Interviewer: What surface does the binder cover on this target, a DUF5753 domain-containing protein from Actinomycetes?

Designer: A largely hydrophobic patch formed by a helix and neighbouring strands, bordered by loops carrying polar and charged side chains. The minibinder lays two helices across it. All the structures and outcomes here are model predictions, untested by experiment.

Interviewer: The target sequence is: MTQHGAGEQLVVLAAAGATSITCFSGVTIPVLLRTECYAKALTRALGFAPTPDLRQDGVLPRCVFFIHEYALQTVVGGNRLMEDQVLHLLFHASSIRVVPASAGGAAAVGLDYALIQYEHEPPLVYLANWTLASDAPTVERAVHIFQRMHAVALDNERSRDVLMEYVAVYDR

The starting binder, our first parent, is: QDYEENTLRLEINPDGTVEPDLRLKASLEPNIRISAENLVSVQSRFIERALKAGERSKAEKMIDDLIAVMKGLVPDIDIEVVRN

The two are predicted to dock like this:
Amino acid sequence: MTQHGAGEQLVVLAAAGATSITCFSGVTIPVLLRTECYAKALTRALGFAPTPDLRQDGVLPRCVFFIHEYALQTVVGGNRLMEDQVLHLLFHASSIRVVPASAGGAAAVGLDYALIQYEHEPPLVYLANWTLASDAPTVERAVHIFQRMHAVALDNERSRDVLMEYVAVYDR
Amino acid sequence: QDYEENTLRLEINPDGTVEPDLRLKASLEPNIRISAENLVSVQSRFIERALKAGERSKAEKMIDDLIAVMKGLVPDIDIEVVRN
Repeated sequence: MTQHGAGEQLVVLAAAGATSITCFSGVTIPVLLRTECYAKALTRALGFAPTPDLRQDGVLPRCVFFIHEYALQTVVGGNRLMEDQVLHLLFHASSIRVVPASAGGAAAVGLDYALIQYEHEPPLVYLANWTLASDAPTVERAVHIFQRMHAVALDNERSRDVLMEYVAVYDR
Repeated sequence: QDYEENTLRLEINPDGTVEPDLRLKASLEPNIRISAENLVSVQSRFIERALKAGERSKAEKMIDDLIAVMKGLVPDIDIEVVRN
């Protein structure tokens, strides 16, 4: 249980020094884009121990966040908190591509994934089962998964429109 | 290799090099073991780069963050930072 709470912090720490990060998030908001309130509410809802605050001060590396529409629909902490969270996503809209629920099985990855690339280190792949893998077959699979995500996800402009729709949903 | 305790020793040398020695019990879950090994390997290199760039405050934050995440990942880990 406590180790589950540390799992997503692997991505936060591994992102330090990365030149690019490509993520897929199926049911929850990507860890790198969570507001503090969302992160705390999610940790509490899942019954995990509090995690350290590892937020970086600087600009994120070059990022592409594939966010499944289910992550926008899954309420954490209530409507006010979700509205603030989706507004935060809007500030990063140029890095976000929404995977619509209508994509169906074409987007059935099943796990959160992150491909983390560095200038002078081998790439790492985060698997939502608390694994930071480095082997060539796993890296190749991650690349293939993200090539598919590029094909099925909305472009940035339409993704921004979807984010704006969810802000309106939570503005109640 | 089967060790009796989970330990991490980070040796920080005057020239700014960082030498990690991570020792993990064979009973540790394989995905946790792989993650710990990769995290320590990559983060040690970035700590080293920060030290060699004269960014001591940044390096110390990276060390603290590594310790915090490692204690979450391997709750019984004993961590020693040696600054030579």

Is predicted binding lost with Leu39 to Met plus Gln43 to Leu?

Designer: Yes, it declines. In the parent, both binder residues touch the target's Leu13; Leu39 also meets Leu132, and Gln43 hydrogen-bonds to the Leu13 backbone. Leucine cannot make that bond, but the variant has no reliable pose, so the cause is uncertain.

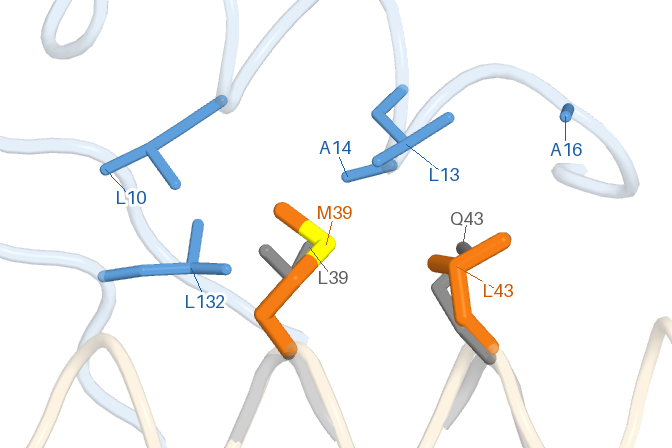
Leu39 to Met and Gln43 to Leu near Leu13 and Leu132, with old side chains gray, new ones orange and target residues blue. Dashes in these pictures mark polar contacts in a single prediction; the text follows the consensus of the predictions, so the two can differ.

Interviewer: Gain, loss or no change from Ala68 to Lys with Gly72 to Glu?

Designer: A predicted gain, making this the parent. Lys68 keeps alanine's contact with the target's Pro52. Glu72 rests against Ala6 and Pro52, where glycine hardly reached the target. Filling that space may help, though the substitutions aren't separated.

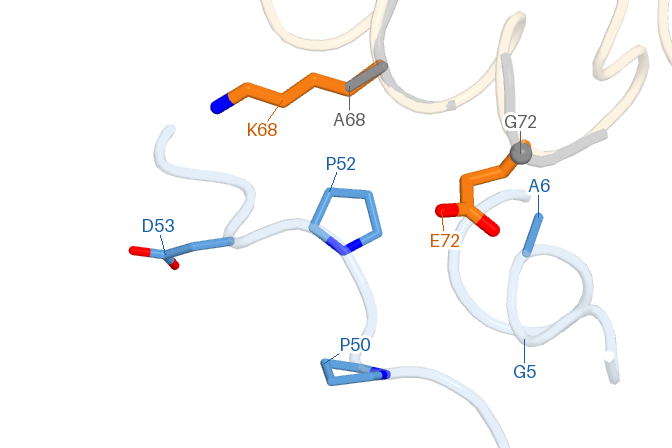
Gly72 to Glu and Ala68 to Lys beside target Ala6 and Pro52.

Interviewer: Rate Lys61 to Asn, Asp65 to Gln and Val69 to Met: helps, hurts or neutral?

Designer: Hurts, in the model. Position 61 still grazes the target's Gln56, and 65 still meets Leu54. Met69 adds Gln9 and Leu10 to valine's Leu13 and Leu54, so lost contacts don't explain the decline.

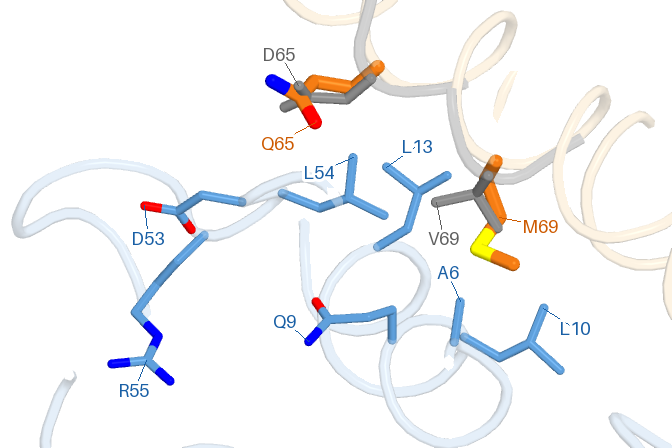
Val69 to Met and Asp65 to Gln near target Leu10, Leu13 and Leu54.

Interviewer: Is binding expected to drop with Asn38 to Gln?

Designer: Yes, sharply. Asn38 lies against the target's Leu124 and hydrogen-bonds to Ser134 and the Leu132 backbone. Glutamine keeps the Ser134 bond but merely touches Leu132 and leaves Leu124, while the binder's Asn31 and Ser35 also lose packing. The same amide, one carbon farther out, apparently no longer fits the strand.

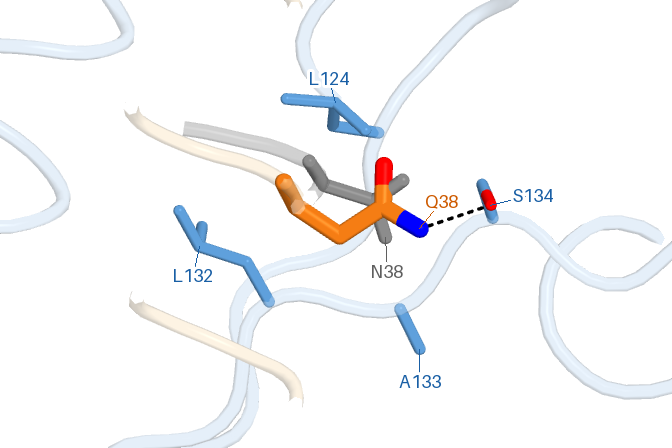
Asn38 to Gln beside target Leu124, Leu132 and Ser134.

Interviewer: Gain, loss or no change from Glu5 to Arg with Asn31 to His?

Designer: Essentially no predicted change, so the parent stays. Position 5 has no lasting target contact either way. Asn31 bonds to the target's Asn129 backbone and touches Thr131, whereas histidine only brushes Trp130 and Thr131, suggesting those contacts are dispensable.

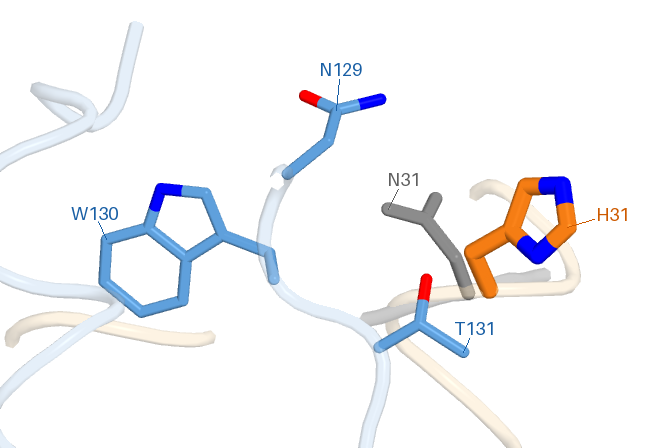
Asn31 to His near target Asn129, Trp130 and Thr131.

Interviewer: How do you rate Asn38 to Ser with Val69 to Thr?

Designer: They hurt predicted binding badly, leaving no dependable pose. Serine may be too short for asparagine's hydrogen bonds, and threonine puts a hydroxyl where valine meets the target's Leu13 and Leu54. Either could be responsible.

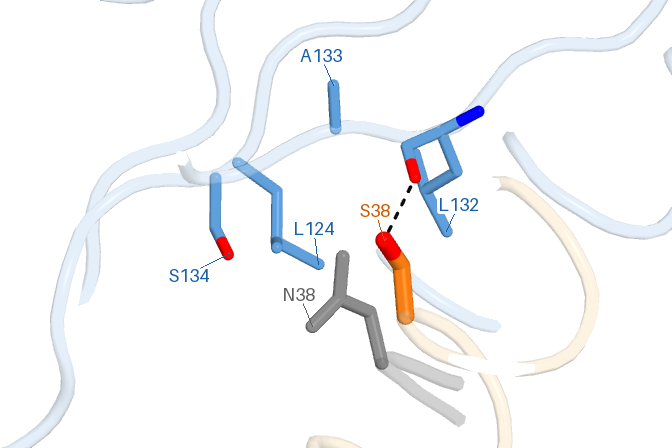
Asn38 to Ser near target Leu132 and Ser134.

Interviewer: Is binding lost with Ser35 to Met and Asn38 to Thr?

Designer: Yes, predicted binding falls steeply, and the model can't place the binder with confidence. The parent's Ser35 hydrogen-bonds to the target backbone at Trp130 and Leu132. Methionine is bulkier and lacks the hydroxyl, while threonine lacks Asn38's amide, so both plausibly disrupt the hold on this strand.

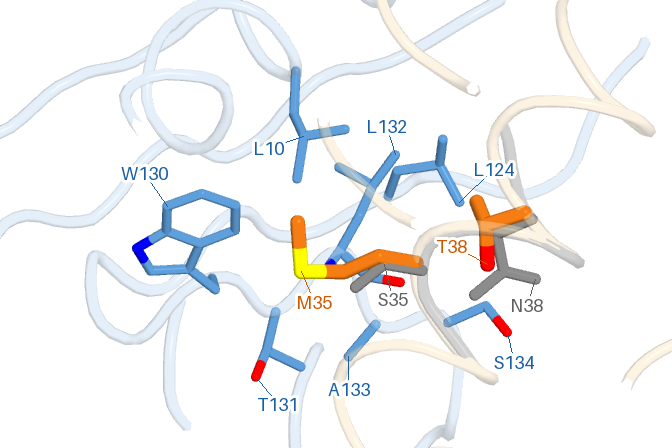
Ser35 to Met and Asn38 to Thr, overlaid on the parent's pose, near target Trp130, Leu132 and Ser134.

Interviewer: Gain, loss or no change from Glu5 to Arg alone?

Designer: No real change is predicted, and it isn't kept. Neither side chain in this binder loop steadily touches the target, which probably explains why reversing the charge matters so little.

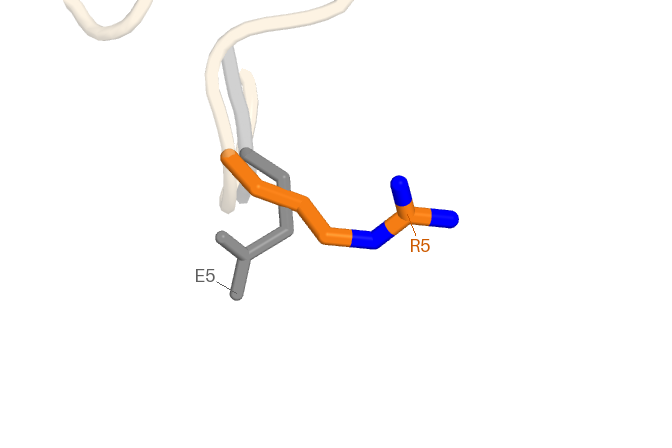
Glu5 to Arg, with no target residue close enough to show.

Interviewer: Rate Asn38 to Trp, Val42 to Leu and Phe46 to Val.

Designer: They hurt greatly in the prediction, with no convincing pose. Tryptophan puts a large ring at Asn38's hydrogen-bonding site. Leucine may crowd the target's Tyr118 and Leu124, where Val42 sits, and valine shortens Phe46's reach toward Gly17 and Tyr118. Their shares can't be separated.

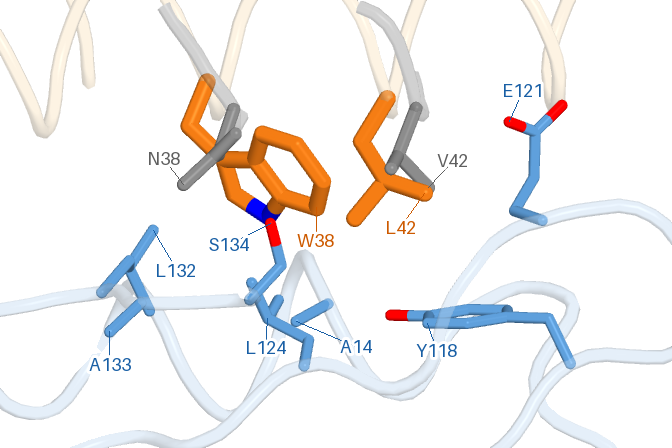
Asn38 to Trp and Val42 to Leu near target Tyr118, Leu124 and Leu132.

Interviewer: Does predicted binding suffer with Arg49 to Asn, Met62 to Leu and Glu72 to Gly?

Designer: Yes, it declines. Asn49 loses arginine's salt bridge to the target's Glu121, and Gly72 gives up packing on Ala6 and Pro52. Leu62 only skims Ala16, where methionine had no steady contact, probably too little to compensate.

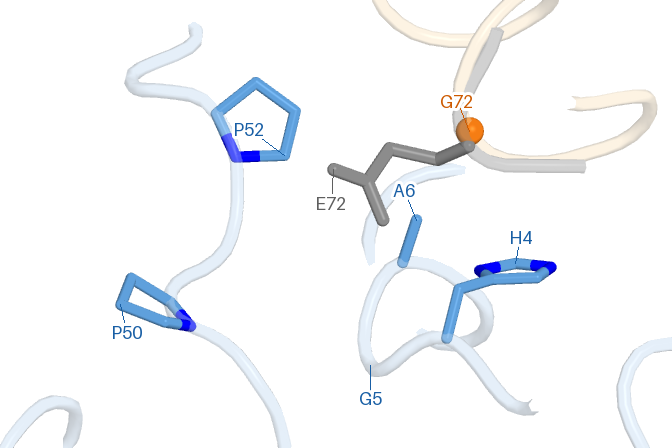
Glu72 to Gly near target Ala6 and Pro52.

Interviewer: Gain, loss or no change from Phe46 to Leu?

Designer: A computed gain, and it becomes the parent. Leucine keeps the target's Gly17 and Tyr118 while releasing Glu121. The binder's Arg49 now also touches His120, and Lys68 reaches Leu54. A smaller hydrophobic group may let the helices settle better.

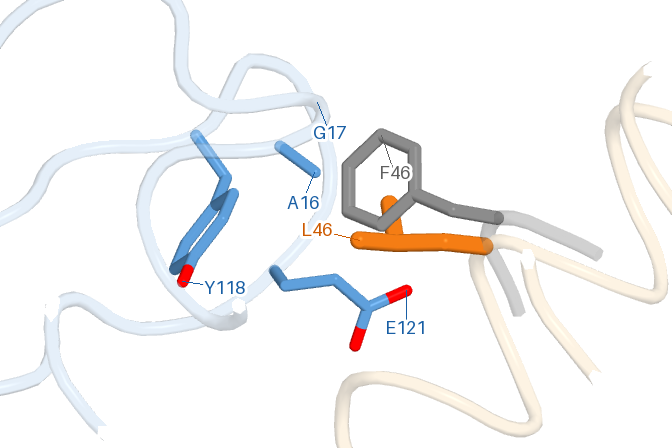
Phe46 to Leu beside target Gly17, Tyr118 and Glu121.

Interviewer: Does Gln1 to Gly help, hurt or do neither?

Designer: It's neutral in the model, so the parent stands. This terminal position has no steady contact before or after. The binder's Glu72 slips off Pro52, without evident cost.

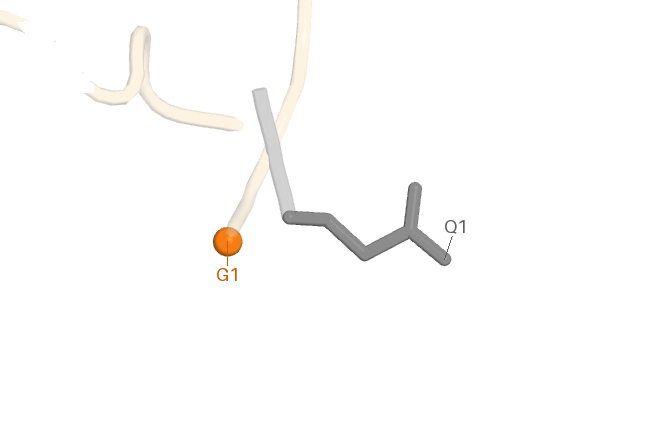
Gln1 to Gly, with no target residue in range.

Interviewer: Is binding lost with Asn31 to His, Leu46 to Ile and Leu66 to Phe?

Designer: No, it's predicted to improve, and all three carry forward. His31 keeps the bond to the target's Asn129 backbone but leaves Thr131. Ile46 still meets Gly17 and Tyr118, Phe66 still meets Leu13, and the binder's Glu72 picks up Trp130. The ring may cover Leu13 better, but the contacts single out no cause.

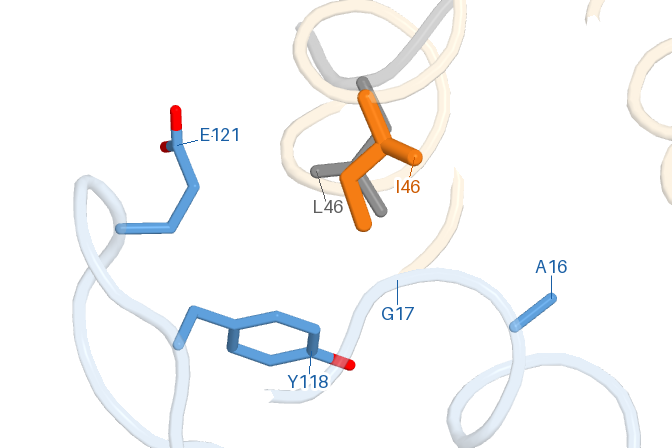
Leu46 to Ile near target Gly17 and Tyr118.

Interviewer: Gain, loss or no change from Ile46 to Leu, Glu72 to Lys and Leu73 to Met?

Designer: A predicted gain, giving a new parent. Glu72 rested on the target's Pro52 and Trp130. Lysine touches His4 and Trp130, hydrogen-bonds to Thr51 and the Pro52 backbone, and forms a salt bridge with Asp53. Met73 adds Leu10 to leucine's Trp130 contact, while Leu46 keeps Tyr118 but drops Gly17. A positive charge seems suited to that loop, though the credit belongs to the set.

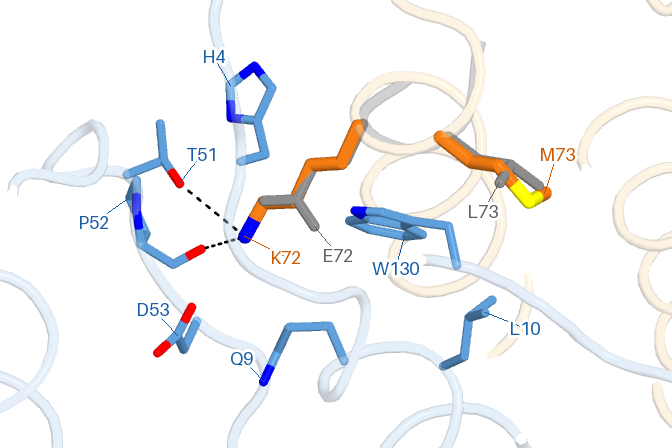
Glu72 to Lys and Leu73 to Met near target Leu10, Thr51, Asp53 and Trp130.

Interviewer: Rate Ser35 to Gln with Leu39 to Asn.

Designer: They hurt severely in the model, and no trustworthy pose emerges. Glutamine may be too long for serine's bonds to the target backbone. Asparagine brings a polar group among the target's Leu10, Leu13 and Leu132, where leucine fits naturally.

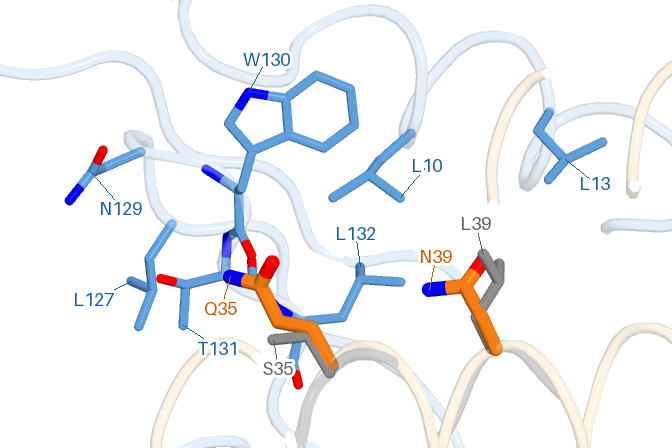
Ser35 to Gln and Leu39 to Asn, overlaid on the parent's pose, near target Leu13, Trp130 and Leu132.

Interviewer: Is binding lost with Val42 to Ile?

Designer: Yes, the predicted loss is large. Isoleucine touches the same target residues: Tyr118, Glu121 and Leu124. Some contacts appear elsewhere, including a salt bridge from the binder's Arg45 to Glu121, but its Lys68 and Val69 leave Leu54, and Val69 also leaves Leu10. The extra carbon may shift the binder, loosening its second helix.

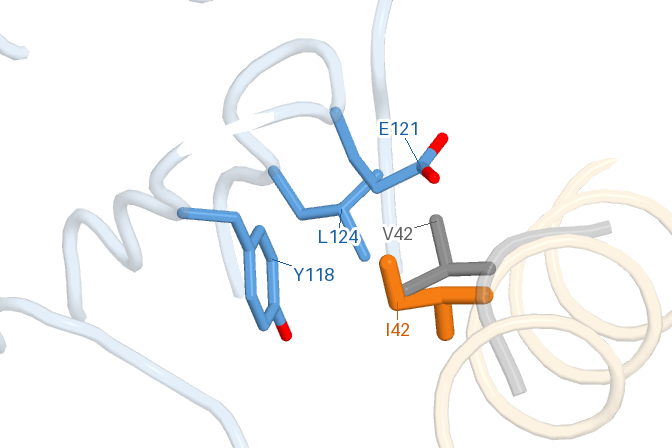
Val42 to Ile beside target Tyr118, Glu121 and Leu124.

Interviewer: Which design comes out best?

Designer: The last parent, predicted to bind far better than the start. It carries His31, Leu46, Phe66, Lys68, Lys72 and Met73: QDYEENTLRLEINPDGTVEPDLRLKASLEPHIRISAENLVSVQSRLIERALKAGERSKAEKMIDDFIKVMKKMVPDIDIEVVRN

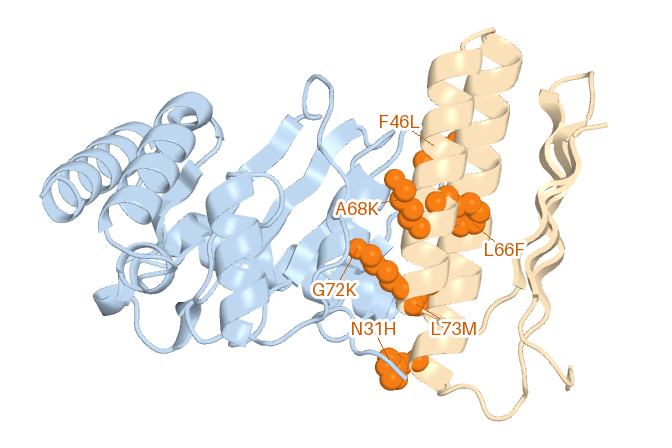
The final complex, with the target pale blue, the binder pale orange and side chains that differ from the start as orange spheres.

Interviewer: What does this target want from a binder?

Designer: On the first helix, the predictions favor compact polar side chains, Ser35 and Asn38, hydrogen-bonding along the target's Trp130 to Ser134 stretch. They favor valine at 42 against Tyr118 and Leu124, and leucine over phenylalanine at 46. Hydrophobic Leu39, Phe66, Val69 and Met73 cover the patch around the target's Leu10 and Leu13. At the rim, the favored design pairs the binder's Arg49, Lys61 and Lys72 with Glu121, Asp57 and Asp53, respectively.

The clearest things to avoid are lengthening Asn38 or enlarging Val42, even by one carbon. Replacing Ser35 or making 39 or 69 polar also looks risky, though that evidence comes only from combined substitutions.